The target is an argininosuccinate lyase C-terminal domain-containing protein from flowering plants (Mesangiospermae). Its site is a mostly helical surface, where a hydrophobic patch lies beside several glutamates. The binder is a nanobody of 117 residues, numbered sequentially rather than by an antibody scheme.

Target sequence: MGDSSASYIHLVHHLIEECIIFNMSKEECMETLSKHANIKPIITSTVWKELEKENREFFEAYTKSREAGSSEMVTKQRIQKMLFDLTQSGDNSTTTDDDGDESESDD

Starting nanobody: QVQLQESGGGLVQPGGSLRLSCAASGSISTIFYVGWYRQAPGKQREPVAISRRFGDTEYAEPVKGRFTISRDNAQNKVYLQMNSLKPEDTAVYYCWLSDLLGGTESWGQGTQVTVSS

All structures and outcomes here are computed rather than measured, and reflect how a model judges each variant's predicted interface.

In the starting design, our first lead, binder F32 in CDR1, F54 in CDR2 and L100 in CDR3 share the patch around target I20, I21 and F58. Polar binder residues reach target H14, E17, E18, N55 and E57, while another face of the nanobody meets target I79, M82, L83 and L86.

The first substitution, R53Y in CDR2, is likely a setback. Binder R53 lies against target F58, hydrogen-bonds to target N55 and makes a backbone hydrogen bond to target E17. Tyrosine rests on target N55 and F58 but makes neither bond, and binder D56 stops packing against target E17. The broad, rigid ring may disturb how the loop sits.

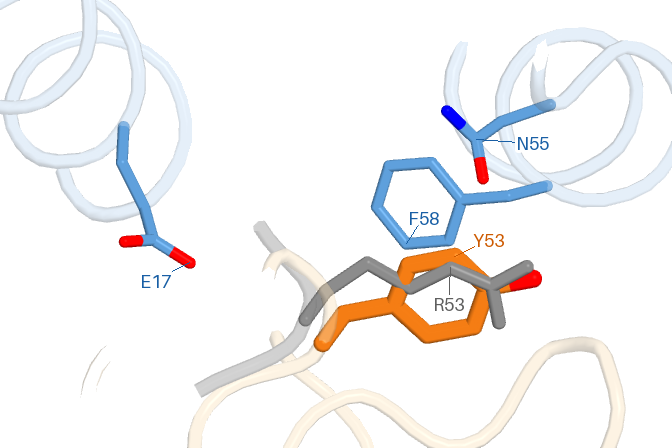
R53Y, with the old side chain gray, the new one orange, and target E17, N55 and F58 blue. In every panel, a dashed line is a polar contact in that particular model; some don't hold up in repeat predictions, and the text doesn't count them.

Per the model, binding after F32H in CDR1 moves sharply downward relative to the current lead. Binder F32 covers target E17, I21 and F58, and with histidine the model cannot place the nanobody reliably. Histidine keeps a ring but is smaller and more polar, which probably suits this greasy surface poorly.

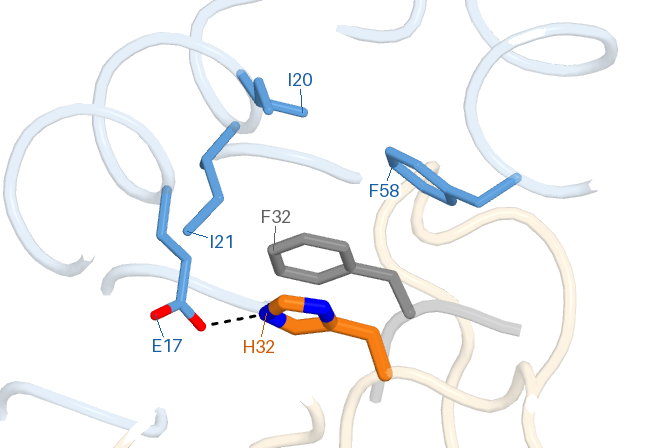
F32H beside target E17, I20, I21 and F58.

T30G in CDR1 and I50V in CDR2, when placed in the current lead, shift predicted binding very unfavorably. Binder T30 leans on target E57, and binder I50 on target L83 and L86. Both substitutions trim away packing surface, and glycine also loosens the backbone. No dependable complex emerges, and either change could be responsible.

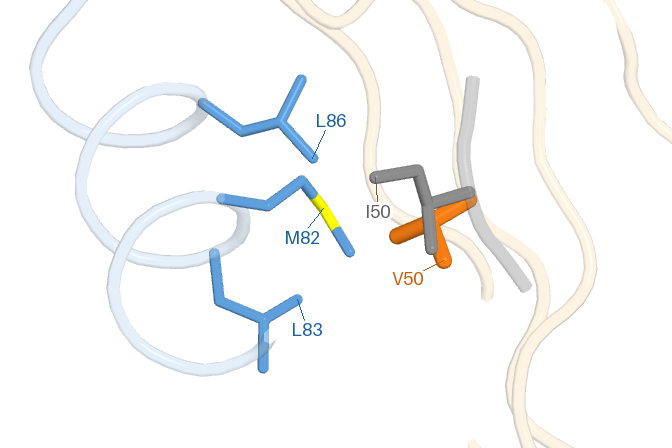
I50V near target M82, L83 and L86.

Swap in R53G and E58R, both in CDR2, and the nanobody ends up a weaker binder in the prediction. Glycine removes the side chain that reaches target N55 and F58, while E58R reverses a charge next to target L86. The variant's placement is uncertain, so we cannot read its new contacts or divide the blame.

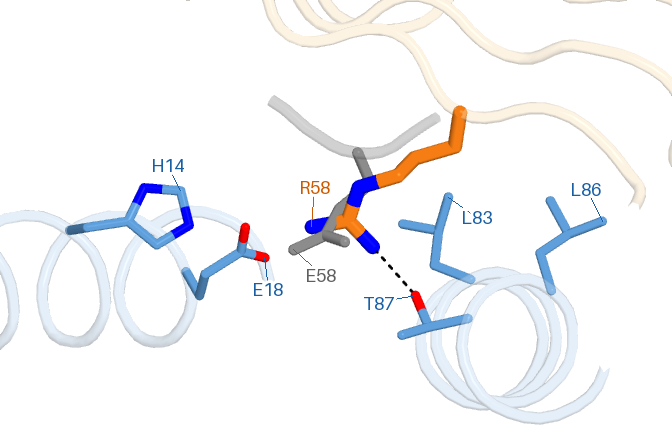
E58R with target H14, E18, L83, L86 and T87.

Pairing R52Y with R53K in CDR2 makes predicted binding much weaker. Binder R52 lies across target E17 and I21 and forms a salt bridge with target E18, which tyrosine cannot do. Lysine keeps the charge at binder position 53 but offers fewer hydrogen-bond donors. Losing the bridge is a plausible cause, though there is no trustworthy structure to confirm it.

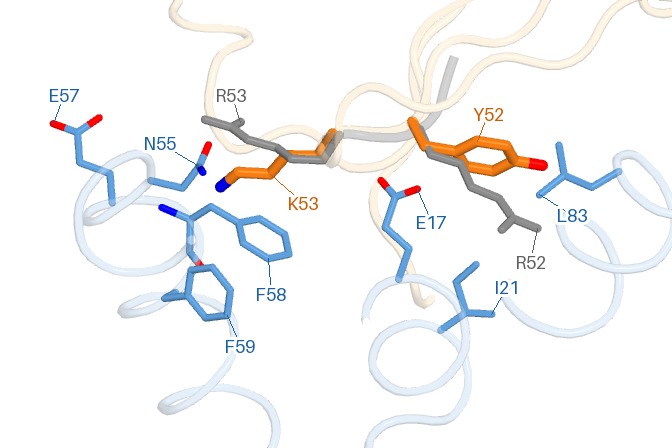
R52Y and R53K laid onto the earlier design's pose, with target residues including E17, I21, N55 and F58.

G55K in CDR2 is likely a wash. Binder G55 only grazes target E17, and lysine does the same. Opposite charges might be expected to help, but this side chain apparently finds no partner. The starting design remains the current lead.

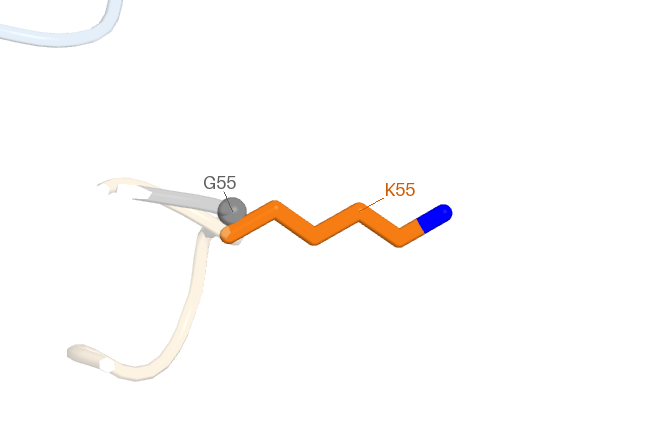
G55K, with no target residue close enough to be drawn.

Per the model, binding after G103N in CDR3 moves upward. Binder G103 brushes target E72, whereas asparagine brushes target T75, and the nanobody shifts on the target. Such faint contacts do not explain the gain, although replacing a flexible glycine could alter the loop's preferred shape. G103N joins the current lead.

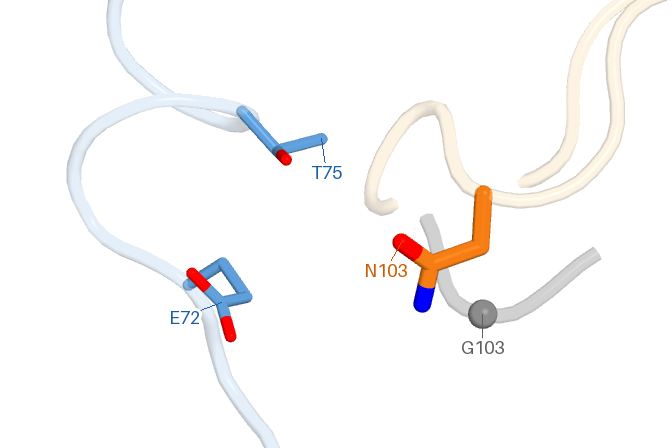
G103N near target E72 and T75.

L100K and G102R, when placed in the current lead's CDR3, shift modelled binding very unfavorably. Binder L100 nestles among target I20, I21 and Y62, while binder G102 skims target T75, R78 and I79. The model finds no convincing arrangement for the variant. Lysine may bring a charge into the hydrophobic patch, arginine may crowd a tight spot, or both.

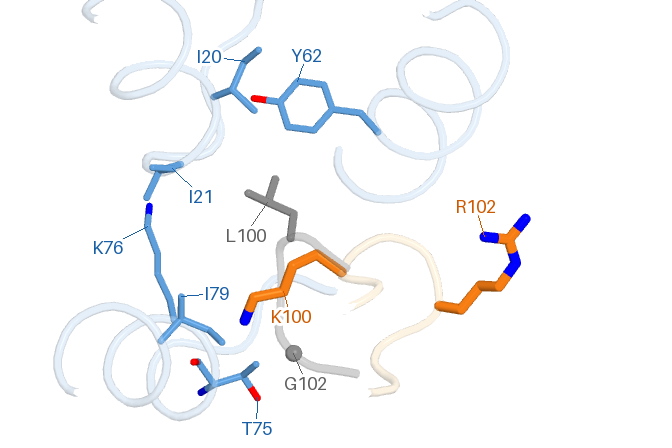
L100K and G102R laid onto the earlier design's pose, with target I20, I21, Y62, T75, K76 and I79.

Swap in R53G and D56Y, both in CDR2, and the nanobody is expected to bind far more weakly. In the current lead, binder R53 contacts target E17, N55 and F58, and binder D56 hydrogen-bonds to target H14 and, through backbone, to target E17. The new contacts cannot be trusted. Both variants carrying R53G have fared badly, which casts suspicion on glycine without isolating it.

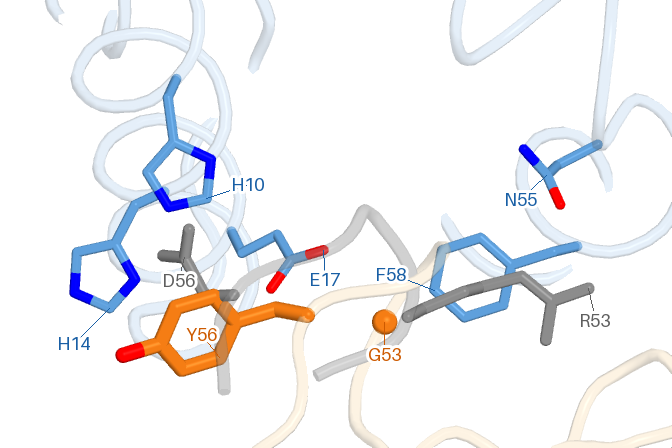
D56Y and R53G with target H10, H14, E17, N55 and F58.

Combining S29D in CDR1 with F54M in CDR2 makes computed binding much weaker, leaving no reliable complex. Binder S29 hydrogen-bonds to target E57, which aspartate could repel. Binder F54 sits among target E17, I20, L51, N55, F58 and F59, a pocket that flexible methionine may fill less well than a flat ring. Either could account for the loss.

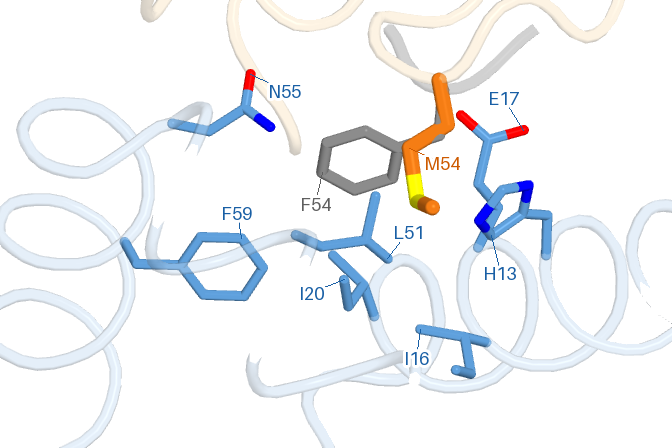
F54M laid onto the earlier design's pose, with target residues including I16, I20, L51 and F59.

D56Y in CDR2 together with E105D in CDR3 is likely an improvement. Binder D56 holds a negative charge near target E17 and E18. Tyrosine gives up its hydrogen bonds but still rests on target H14. Binder E105 forms a salt bridge with target R78, whereas the shorter aspartate has no lasting contact. Relief of repulsion at binder position 56 is a reasonable inference, though neither substitution is tested alone. Both enter the current lead, alongside G103N.

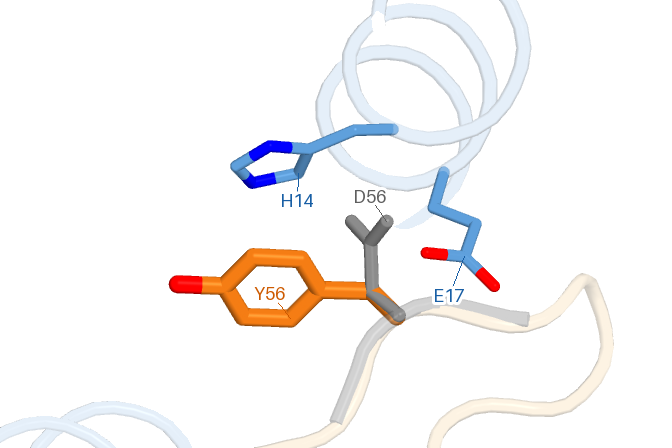
D56Y beside target H14 and E17.

Per the model, binding after F32S in CDR1 moves steeply downward. Serine is too small to span target E17, I21 and F58 as phenylalanine does, and the nanobody has no well-defined position. Since histidine also fares badly, the likely requirement here is a large nonpolar surface.

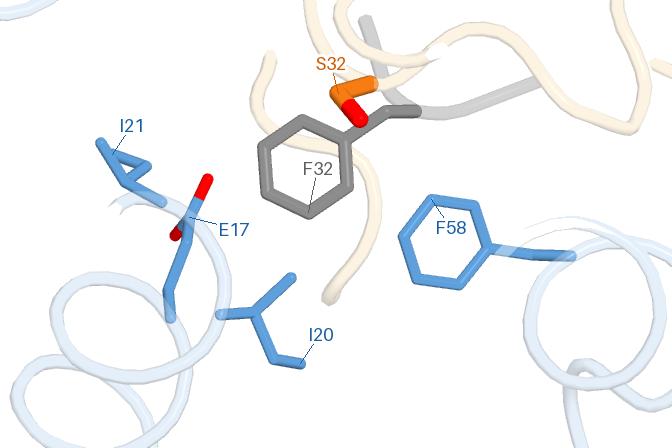
F32S beside target E17, I20, I21 and F58.

S29Y in CDR1 and R52K in CDR2, when placed in the current lead, shift predicted binding very unfavorably. Tyrosine adds bulk where serine hydrogen-bonds to target E57. Lysine stays positive but may lack arginine's reach toward target E18 and its flat surface against target E17 and I21. With two changes and an uncertain structure, both explanations stay open.

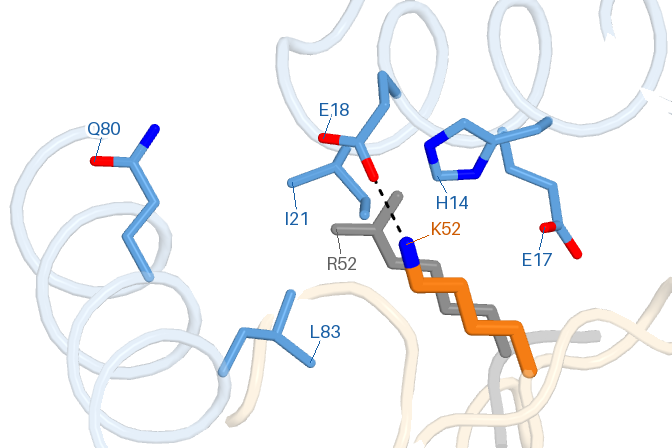
R52K with target residues including H14, E17, E18 and I21.

Swap in R52S alone and the nanobody ends up a far weaker binder by prediction, with no credible placement. Serine in this CDR2 position can neither form the salt bridge to target E18 nor stretch across target E17 and I21. This variant isolates binder position 52, and suggests that arginine's charge, shape or both matter.

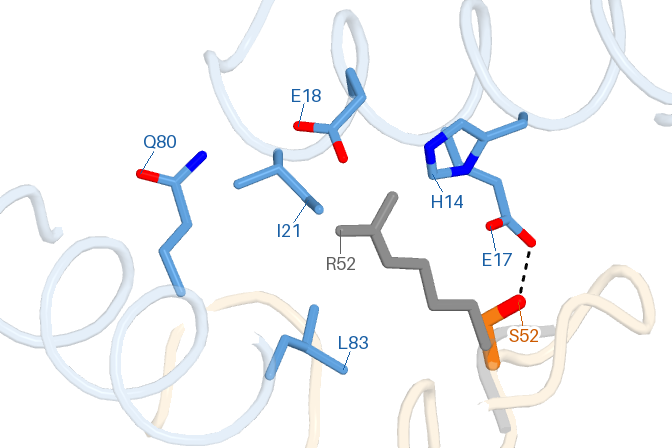
R52S with target residues including H14, E17, E18 and I21.

Pairing R53I with Y56L in CDR2 makes modelled binding much weaker. Isoleucine keeps contact with target F58 but loses target N55, hydrogen bond included. Leucine touches target H14 and E17, where tyrosine meets only H14. The effects reach CDR3: binder L100 leaves target I20 and Y62, while binder L101 settles against target F58, A61 and Y62. That rearrangement may be the cost, but we cannot assign it to one substitution.

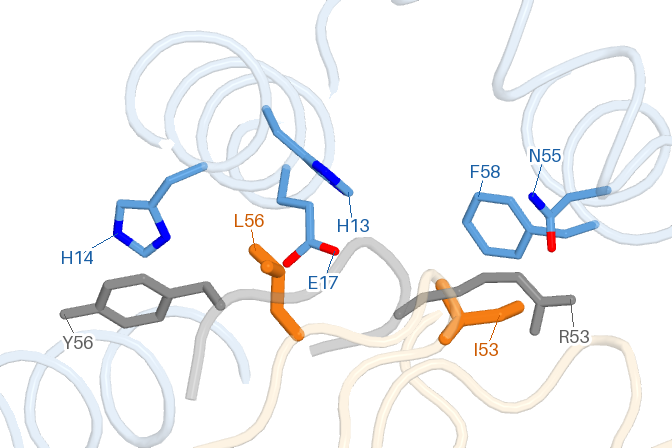
R53I and Y56L with target H13, H14, E17, N55 and F58.

S29N in CDR1 is likely a wash. Asparagine, like serine, lies against target E57 and hydrogen-bonds to it, so one modest, neutral donor seems to stand in for another. The current lead keeps serine.

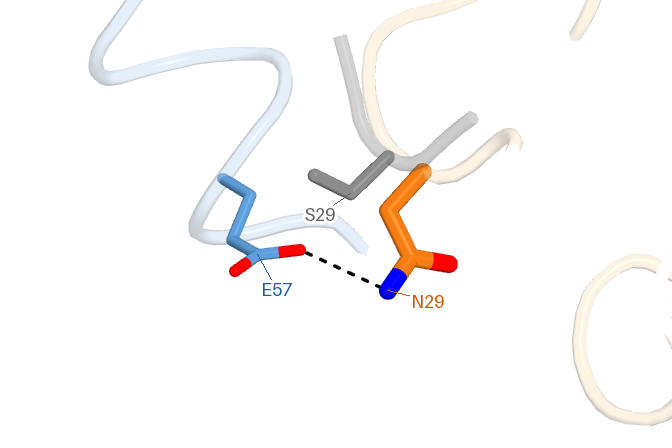
S29N beside target E57.

Per the model, binding after R53I and Y59F, both in CDR2, moves upward, and both are carried forward. Isoleucine again keeps target F58 and gives up target N55. Binder Y59 only grazes target L86, and phenylalanine makes no persistent contact. The nanobody shifts, bringing binder T30, F32 and F54 onto target F58, I20 and I16, respectively. Binder S29 and R52 lose their packing on target E57 and I21, respectively. Fuller hydrophobic contact may explain the gain, though neither substitution earns the credit alone. Recall that R53I fares badly with Y56L, so its partner matters.

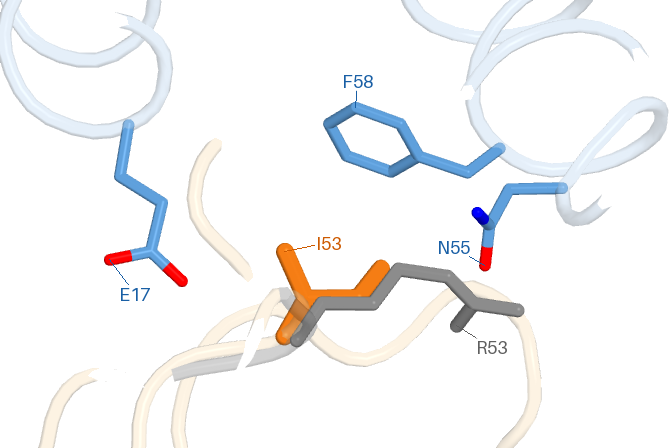
R53I with target E17, N55 and F58.

This variant is the best overall, carrying R53I, D56Y, Y59F, G103N and E105D. It is predicted to bind far better than the starting design, and its interface is modelled with confidence.

Final nanobody: QVQLQESGGGLVQPGGSLRLSCAASGSISTIFYVGWYRQAPGKQREPVAISRIFGYTEFAEPVKGRFTISRDNAQNKVYLQMNSLKPEDTAVYYCWLSDLLGNTDSWGQGTQVTVSS

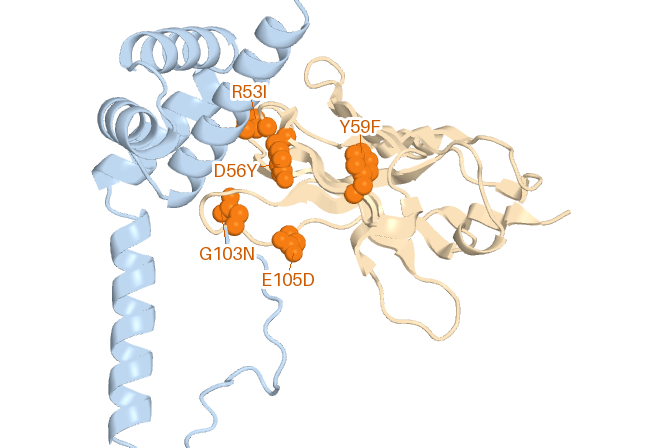
The whole final complex, with the target pale blue, the binder pale orange and the side chains that differ from the start as orange spheres.

What, then, does this target want? The predictions favor large nonpolar side chains over its hydrophobic patch: binder F32 on target I20, I21 and F58, binder F54 in the pocket lined by target I16, I20, L51 and F59, and binder L100 and L101 around target Y62. They also favor arginine at binder position 52, paired with target E18. Single substitutions support binder F32 and R52, while the case for F54 and L100 rests on contacts and paired changes, and that for L101 on contacts alone.

Around this core, the predictions accept a small, neutral hydrogen-bond donor at binder position 29, facing target E57. In the combinations tried, they favor binder I53 against target F58 and the uncharged binder Y56 against target H14. They also favor binder N103, for reasons the contacts leave unclear. They argue against shrinking the core side chains or making the hydrophobic ones polar, against tyrosine and probably glycine at binder position 53, and, more tentatively, against placing acidic side chains beside the target's glutamates.